Antibody Fv against Paracoccaceae endoribonuclease L-PSP: design notes

The target is endoribonuclease L-PSP from Paracoccaceae, and the binder is an antibody Fv, a heavy-chain and a light-chain variable domain. Numbering runs sequentially along each chain shown.

Target sequence: MYHEVIESPEAPLPLGTYTQARKAGNMIFLSGQAPIDPVEGSLAACTPEVQIRQCLKNLAAVARQAGGSLDDVVKVTVFLTDFGDFPIVNRCMAEFFSEPYPARSAVGAVALPAGGAVAIEAIMMLETC

Starting design: VH: EVQLVESGGGLIQPGGSLRLSCAASGLTLSDYDMHWVRQAPGKGLEWVSVLFISGKAHYADSVKGRFTISRNNSKNTLYLQMNSLRAEDTAIYYCARDYQVNFDSWGQGTLVTVSS VL: DIQMTQSPSSVSASVGDRVTITCRASQGIYSALAWYQQKPGKAPQLLIYAASKLQSGVPPRFSGSGSGTDFTLTITSLQPEDFASYYCQQVISGYPYTFGGGTKVEIK

Modelled complex:
Amino acid sequence: MYHEVIESPEAPLPLGTYTQARKAGNMIFLSGQAPIDPVEGSLAACTPEVQIRQCLKNLAAVARQAGGSLDDVVKVTVFLTDFGDFPIVNRCMAEFFSEPYPARSAVGAVALPAGGAVAIEAIMMLETC
Amino acid sequence: EVQLVESGGGLIQPGGSLRLSCAASGLTLSDYDMHWVRQAPGKGLEWVSVLFISGKAHYADSVKGRFTISRNNSKNTLYLQMNSLRAEDTAIYYCARDYQVNFDSWGQGTLVTVSS
Amino acid sequence: DIQMTQSPSSVSASVGDRVTITCRASQGIYSALAWYQQKPGKAPQLLIYAASKLQSGVPPRFSGSGSGTDFTLTITSLQPEDFASYYCQQVISGYPYTFGGGTKVEIK
Repeated sequence: MYHEVIESPEAPLPLGTYTQARKAGNMIFLSGQAPIDPVEGSLAACTPEVQIRQCLKNLAAVARQAGGSLDDVVKVTVFLTDFGDFPIVNRCMAEFFSEPYPARSAVGAVALPAGGAVAIEAIMMLETC
Repeated sequence: EVQLVESGGGLIQPGGSLRLSCAASGLTLSDYDMHWVRQAPGKGLEWVSVLFISGKAHYADSVKGRFTISRNNSKNTLYLQMNSLRAEDTAIYYCARDYQVNFDSWGQGTLVTVSS
Repeated sequence: DIQMTQSPSSVSASVGDRVTITCRASQGIYSALAWYQQKPGKAPQLLIYAASKLQSGVPPRFSGSGSGTDFTLTITSLQPEDFASYYCQQVISGYPYTFGGGTKVEIK
């Protein structure tokens, strides 16, 4: 029997009416991650680079709890409050992902949760377990 | 404040090896992506290698397989191991800090000369 | 790899002159462009980031403009300390970051 809800203690626990991820067949839908440090429970340092890395670390933790890794991610959506940070997203993704990179959308937003500069959501595909 | 000091350059014969060091003060190296950039005499700047915060590394095609970037966090020092050196590797080698994708701090460089 | 083409390769100018240096990317890079100044015998220094934003401590006579593929560095009233080489760099690709070939600004 497969779990439809995935929750990692190494990523921020949900603070509302959502889960960290939901599994549907071999697809896993990961909630948008704000740049929250899961140990401190608060927004990571104010620089965009640190925030982007924190979002990716949080997604990686949820991906591991799901039985995979970021290499199983097929789609990401990146939300930025300042699109001038887009080059930093490319740099951080080159660090956290292997080729071939996931499909991607990058979108400008007026505001994001916790006053963050970035949020990132993902879709994974795993083979049947 | 932030200082990067390269060392280990010198004169070497083709086929030889050198290890460059970049000692950092005023920053913790493991908090930043770090780069090596070189400049042949009278020429422009050429990117050589990056070491990401995670420890993942990438190299320019011209040095891939011959150069290895690394760091020692306890010594706060970045390294470039250069093997199978060629005359074309003659350059001043700079280390640089990547801050928000910009190289905002550079060392003064160390000269590597590869000739018979 | 994204190729960066600078022009001119050198320019002779006098103190007080306006100098314009151009940089063209082989493909669109949005505003992900940095400019560096390198004085003779010294390491490069970051001058401008994000195509148009001045690094802390950079005099206001320096300005950058452009987006997409075509970028310009302008010095409005050249000073003796501005005789140096200038390099553009794209920072969009994650790695490698590629530099332009450089522009040497010399005393006429």

The starting design is modelled on a patch built mostly from two target helices and the loops beside them. One part of the patch is charged, with target Glu49, Arg53, Arg91 and Glu95 close together. Another is greasy, formed by target Phe86, Pro87 and Ile88. The heavy chain covers the charged part. In CDR-H1, Asp33 forms salt bridges with target Arg53 and Arg91 but also sits near the like charges of Glu49 and Glu95. In CDR-H2, Phe52 rests against target Arg91, Ala94 and Glu95, Ile53 against Arg53, and Ser54 and Lys56 hydrogen-bond around Glu95, Ala94 and Phe97. In CDR-H3, Asp98 lies near target Glu49, Gln100 hydrogen-bonds to Glu49, and Val101 reaches Pro87, Ile88 and Arg91. The light chain covers the greasy end, with Tyr30, Ala32 and Ile92 on target Phe86 and Pro87, and Tyr95 on Ala94.

Structures and binding effects here all come from computation; nothing has been measured at the bench. Each step is compared with the incumbent, the best-predicted design at that point.

Step 1 makes the edit heavy-chain Asp33→Leu, in CDR-H1. The predicted outcome of Asp33→Leu is no real change in binding to the target, so the incumbent stays. Asp33 has salt bridges to target Arg53 and Arg91 and an unfavorable closeness to Glu49 and Glu95. Leu33 keeps only a nonpolar contact with Arg91, while heavy-chain Asp98 picks up a salt bridge to that same arginine. Probably the lost attraction and the relieved repulsion roughly cancel.

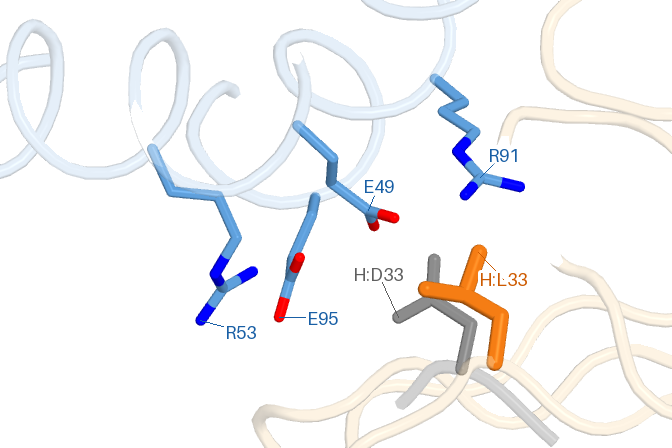
Heavy-chain Asp33→Leu beside target Glu49, Arg53, Arg91 and Glu95, with the old side chain in gray, the new one in orange and the target's residues in blue. Each close-up shows one of several predicted models, with close polar atoms joined by dashes; the discussion ignores those that don't recur across predictions.

Step 2 makes the edit heavy-chain Gln100→Ser, in CDR-H3. Where Gln100→Ser is made, this binder's predicted affinity is preserved, and the incumbent stays. The Gln100 side chain hydrogen-bonds to the backbone of target Glu49 and touches Ile88. Ser100 gives up Ile88 but bonds to the Glu49 side chain, and the binder's own backbone bond to Glu49 survives. A small polar residue seems able to keep the link to Glu49 here.

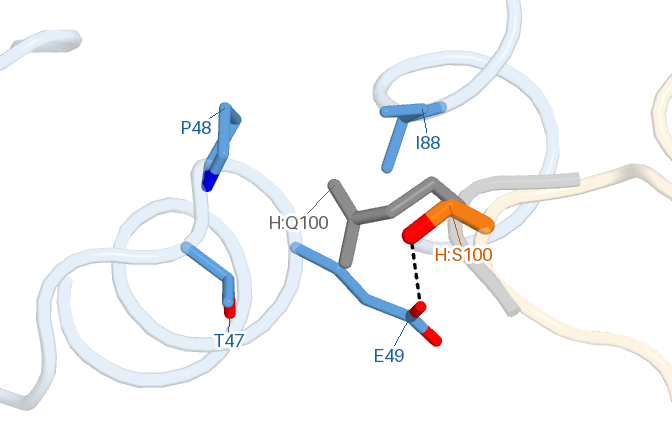
Heavy-chain Gln100→Ser beside target Thr47, Pro48, Glu49 and Ile88.

Step 3 makes two edits in CDR-H3 together, heavy-chain Asp98→His + Val101→Leu. The Asp98→His + Val101→Leu variant is predicted to be a far weaker binder than the incumbent, which stays. Before the edits, Asp98 sits near the like charge of target Glu49, and Val101 lies against Pro87, Ile88 and Arg91. Afterwards the model cannot place the binder on the target with any confidence, so there are no new contacts to read. The cause stays open, and the two edits cannot be told apart.

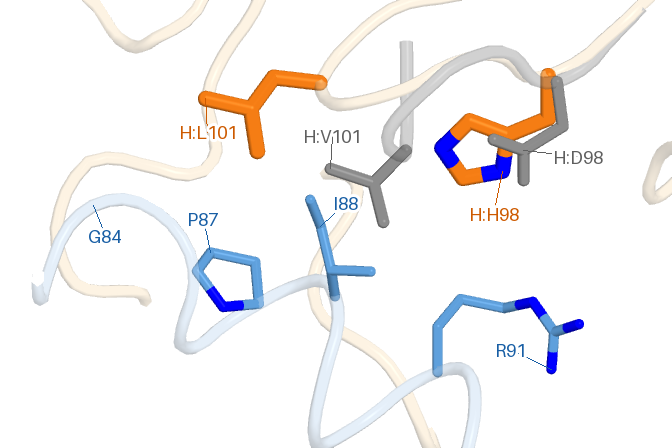
Heavy-chain Asp98→His and Val101→Leu beside target Pro87, Ile88 and Arg91, with the variant laid onto the earlier design's pose.

Step 4 makes the edit heavy-chain Ser54→Gly, in CDR-H2. Ser54→Gly, compared with the incumbent, is predicted to preserve affinity for the target, and the incumbent stays. Ser54 meets target Glu95 with both its backbone and its side chain. Gly54 has no side chain to offer, yet its backbone hydrogen bond to Glu95 remains. That suggests the serine side chain adds little.

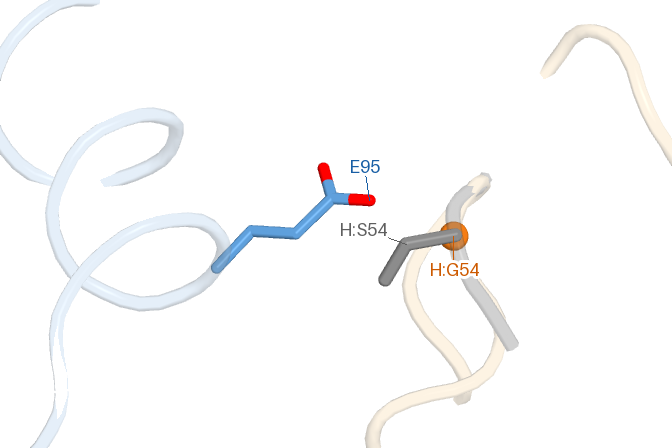
Heavy-chain Ser54→Gly beside target Glu95.

Step 5 makes the edit heavy-chain Ile53→Gln, in CDR-H2. I'd call Ile53→Gln a predicted winner for binding the target, and it becomes the new incumbent. Ile53 lies against target Arg53 and does nothing else. Gln53 keeps that contact, and its backbone gains a hydrogen bond to Glu95. A polar side chain probably also suits these charged surroundings better than a greasy one.

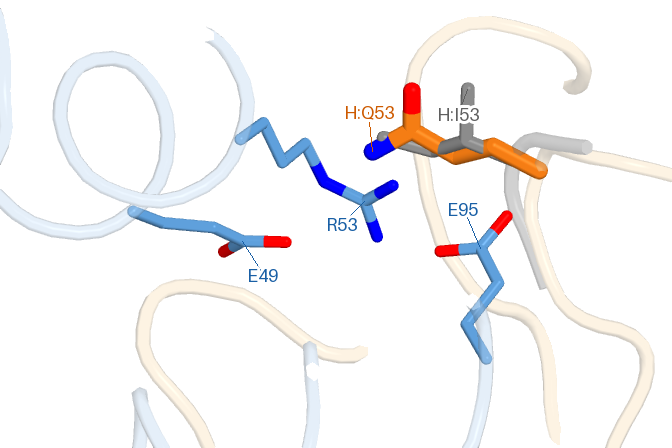
Heavy-chain Ile53→Gln beside target Glu49, Arg53 and Glu95.

Step 6 makes the edit heavy-chain Lys56→Trp, in CDR-H2. Once Lys56→Trp is introduced, the predicted interaction between this binder and the target weakens severely, and the incumbent stays. The Lys56 side chain hydrogen-bonds to the backbone of target Ala94 and Phe97 and lies along Glu95. With Trp56 the model finds no binding arrangement it trusts. A likely reason is that a bulky, uncharged aromatic ring cannot replace a slim, positively charged chain beside an acidic residue.

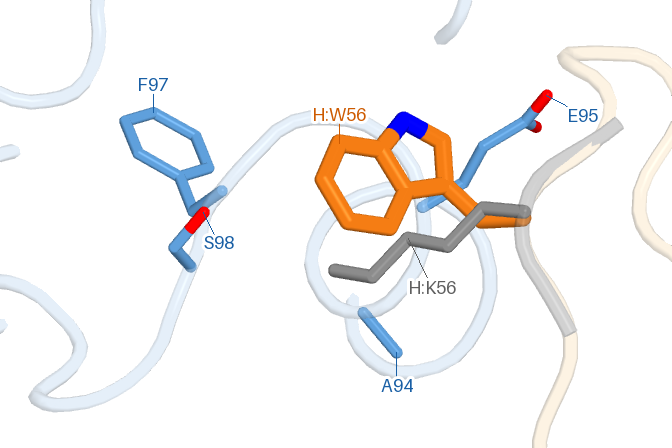
Heavy-chain Lys56→Trp beside target Ala94, Glu95 and Phe97, with the variant laid onto the earlier design's pose.

Step 7 makes the edit heavy-chain Gln100→Asn, in CDR-H3. The predicted outcome of Gln100→Asn is a loss of binding to the target, so the incumbent stays. In this incumbent, Gln100 hydrogen-bonds to target Thr47 and Glu49 and touches Ile88. Asn100 keeps only Ile88. New bonds to target Arg91, from heavy-chain Asp98 and light-chain Tyr97, do not make up for it. Asn has the same amide group on a shorter chain, which may be why it misses these partners.

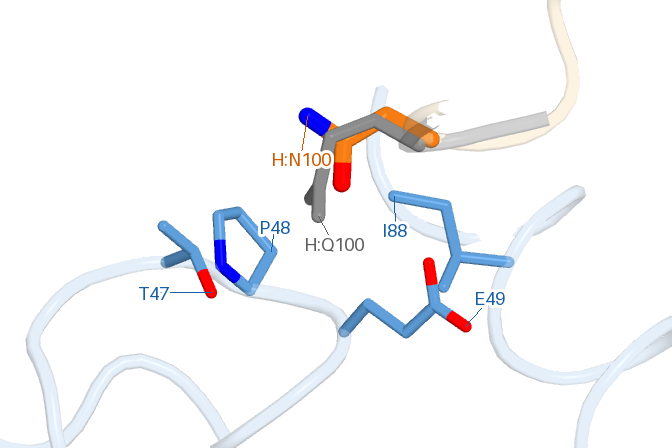
Heavy-chain Gln100→Asn beside target Thr47, Pro48, Glu49 and Ile88.

Step 8 makes the edit heavy-chain Gln100→Arg, at the same position. Where Gln100→Arg is made, this binder's predicted affinity slips a long way, and the incumbent stays. A positive charge near target Glu49 sounds attractive, but the model shows no salt bridge. Arg100 merely comes near Thr47, Pro48, Glu49 and Ile88, and every hydrogen bond made by Gln100 is gone. Heavy-chain Asp98 again gains a salt bridge to target Arg91, without rescuing the design. The lost hydrogen bonds are the likeliest reason.

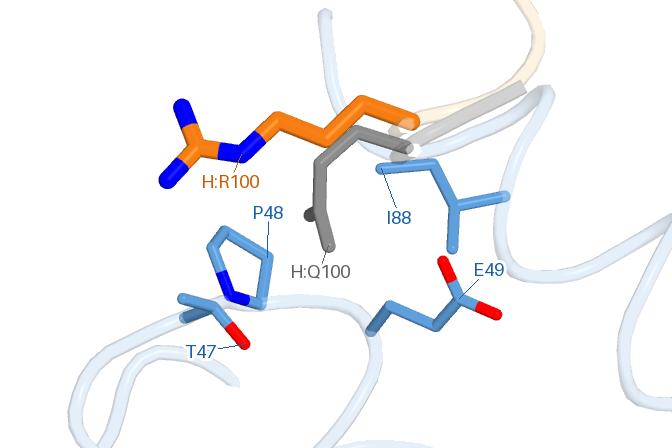
Heavy-chain Gln100→Arg beside target Thr47, Pro48, Glu49 and Ile88.

Step 9 makes the edit light-chain Ala32→Met, in CDR-L1. The Ala32→Met variant is predicted to be a far weaker binder than the incumbent, which stays. Ala32 rests on target Pro87. Met32 reaches both Phe86 and Pro87, so the local contact actually grows. Elsewhere, heavy-chain Asp33 lets go of target Arg91 and Gln100 loses a hydrogen bond to Glu49. Perhaps the larger side chain shifts how the binder sits, though the contacts alone do not prove it.

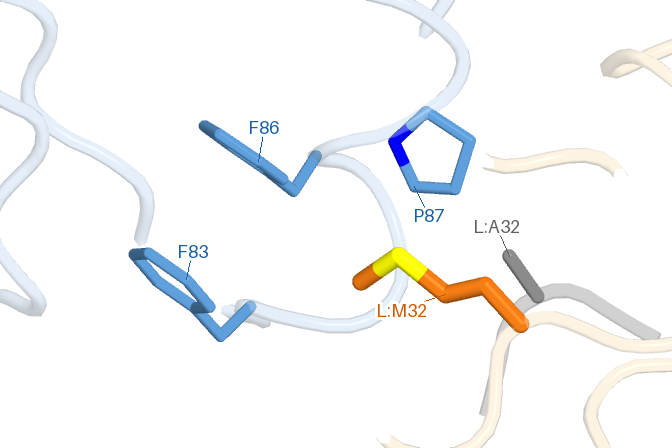
Light-chain Ala32→Met beside target Phe86 and Pro87.

Step 10 makes the edit light-chain Gly94→Ser, in CDR-L3. Gly94→Ser, compared with the incumbent, is predicted to preserve affinity for the target, and the incumbent stays. Gly94 has only marginal contact with target Asn90 and Arg91, whereas the Ser94 side chain hydrogen-bonds to the backbone of Asn90. Next to it, light-chain Tyr95 trades its contact with target Ala94 for a hydrogen bond to Tyr101. The gain and the loss may offset each other.

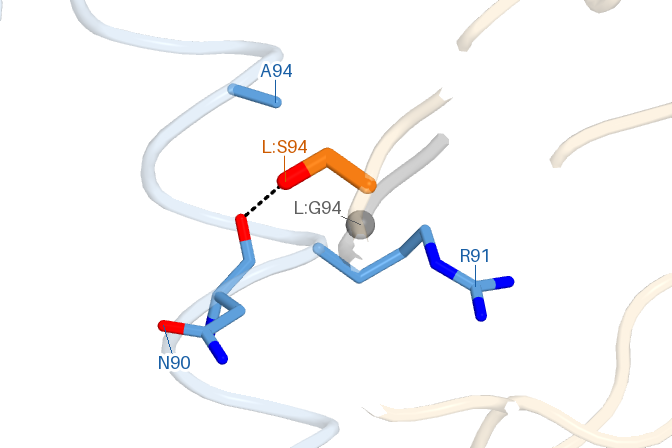
Light-chain Gly94→Ser beside target Asn90, Arg91 and Ala94.

Step 11 makes two edits together, heavy-chain Gln100→Leu in CDR-H3 + light-chain Val91→Tyr in CDR-L3. I'd call Gln100→Leu + Val91→Tyr a predicted loser for binding the target, and the incumbent stays. Leu100 holds on to target Ile88 but, being nonpolar, cannot replace the side-chain hydrogen bonds to Thr47 and Glu49. Tyr91 gains contact with target Pro87, while light-chain Ile92 loses its own. The missing hydrogen bonds are a plausible cause, but the step does not separate the two edits.

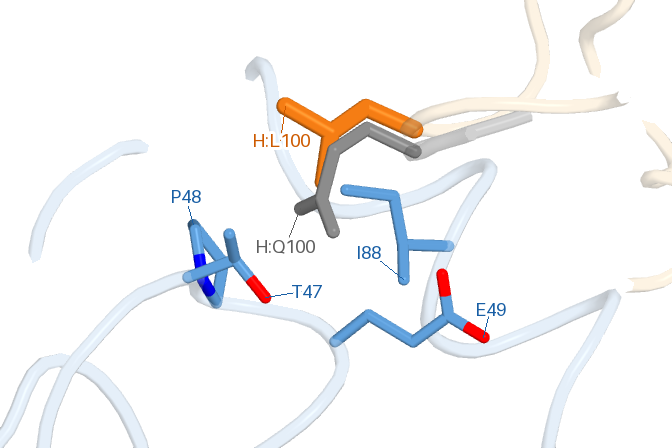
Heavy-chain Gln100→Leu beside target Thr47, Pro48, Glu49 and Ile88.

Step 12 makes two edits together, heavy-chain Asp33→Gly in CDR-H1 + light-chain Pro96→Arg in CDR-L3. Once Asp33→Gly + Pro96→Arg is introduced, the predicted interaction between this binder and the target strengthens, and the pair becomes the new incumbent. Asp33 has a salt bridge to target Arg91 but sits near Glu49 and Glu95; Gly33 gives up both the attraction and the repulsion. Pro96 has no lasting contact, and Arg96 comes only loosely near target Glu99. Heavy-chain Gln53 gains a hydrogen bond to Arg91, while Gln100 loses its backbone bond to Glu49. Both edits make the binder less negative near acidic target residues, which may help, but their shares are unknown.

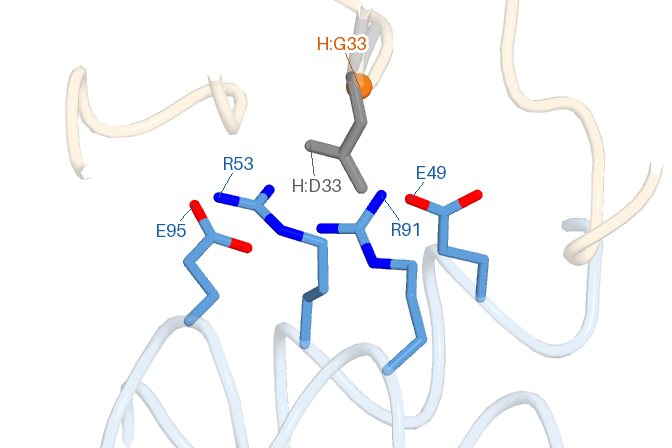
Heavy-chain Asp33→Gly beside target Glu49, Arg53, Arg91 and Glu95.

Step 13 makes the edit heavy-chain Asp98→Glu, in CDR-H3. The predicted outcome of Asp98→Glu is a gain in binding to the target, and it becomes the new incumbent. In the design it replaces, Asp98 sits near the like charge of target Glu49 with no compensating partner. Glu98 is still near Glu49, but it also contacts Arg91 and forms a salt bridge with it. The same charge on a longer side chain probably reaches the arginine more readily.

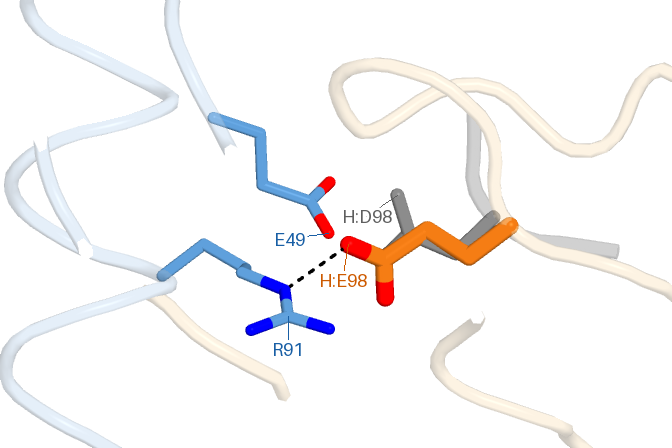
Heavy-chain Asp98→Glu beside target Glu49 and Arg91.

Step 14 makes the edit heavy-chain Gln100→Arg, now in the new background. Where Gln100→Arg is made, this binder's predicted affinity slips, and the incumbent stays. Gln100 hydrogen-bonds to target Thr47 and the backbone of Glu49 and touches Thr47 and Ile88. Arg100 exchanges all of this for contact with Pro48. As before, the loss of hydrogen bonds is the likely reason.

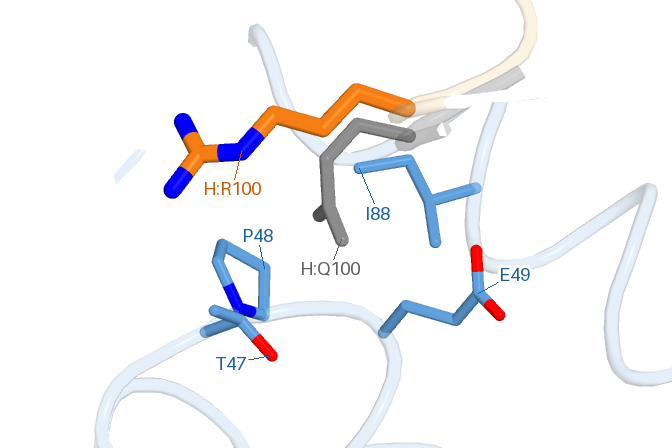
Heavy-chain Gln100→Arg beside target Thr47, Pro48, Glu49 and Ile88, in the later background.

Step 15 makes the edit heavy-chain Ser54→Asn, in CDR-H2. The Ser54→Asn variant is predicted to be no different from the incumbent in binding, and the incumbent stays. Asn54 keeps the backbone hydrogen bond to target Glu95 and the contact with it, while its side chain now bonds to the Glu95 backbone instead of the side chain. One polar contact replaces another, which fits the flat result.

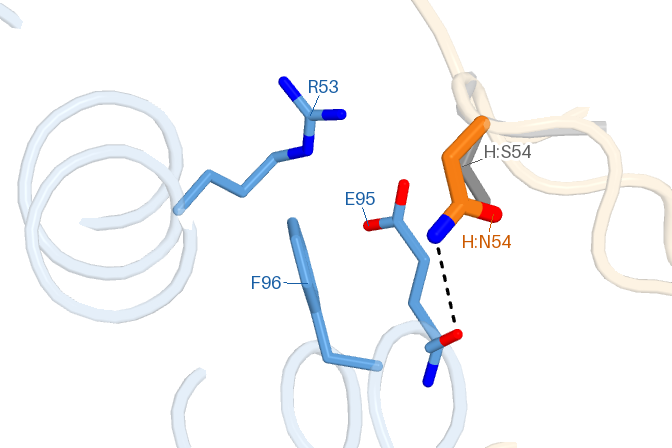
Heavy-chain Ser54→Asn beside target Arg53 and Glu95.

The best design overall is therefore the one from step 13. It carries heavy-chain Ile53→Gln, Asp33→Gly and Asp98→Glu, plus light-chain Pro96→Arg, and is predicted to bind far better than the starting design.

Best design: VH: EVQLVESGGGLIQPGGSLRLSCAASGLTLSDYGMHWVRQAPGKGLEWVSVLFQSGKAHYADSVKGRFTISRNNSKNTLYLQMNSLRAEDTAIYYCAREYQVNFDSWGQGTLVTVSS VL: DIQMTQSPSSVSASVGDRVTITCRASQGIYSALAWYQQKPGKAPQLLIYAASKLQSGVPPRFSGSGSGTDFTLTITSLQPEDFASYYCQQVISGYRYTFGGGTKVEIK

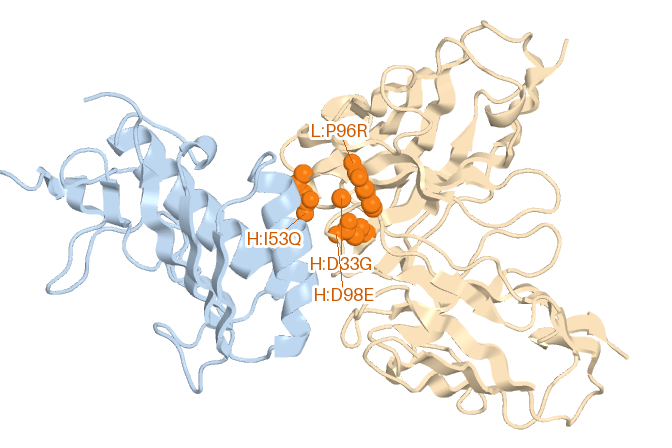
The whole final complex, with the target in pale blue, the binder in pale orange and the side chains that differ from the start as orange spheres.

What this target wants, as far as the predictions go, is a heavy chain matched to its mixed charges and a light chain that fits closely on its greasy end. At heavy-chain position 98 they favor an acid long enough to hold target Arg91, and Glu does better than Asp. At position 53 they favor polar Gln over Ile. At position 100 they favor Gln, or Ser as tested in the starting design; Asn and Arg lose the links to target Thr47 and Glu49 and score worse, and Leu does too, though only alongside another edit. Lys56 is best kept, and a bulky aromatic avoided there. Position 54 tolerates Ser, Gly or Asn, probably because the backbone bond to Glu95 survives in all three. An acid at position 33 looks dispensable: Leu is neutral, and Gly appears in a winning pair whose credit is shared with light-chain Arg96. On the light chain, small Ala32 is favored over Met, and position 94 accepts Gly or Ser. Heavy-chain Val101 keeps its place on target Pro87, Ile88 and Arg91, but the only test of changing it was tied to Asp98→His, so its own importance remains uncertain.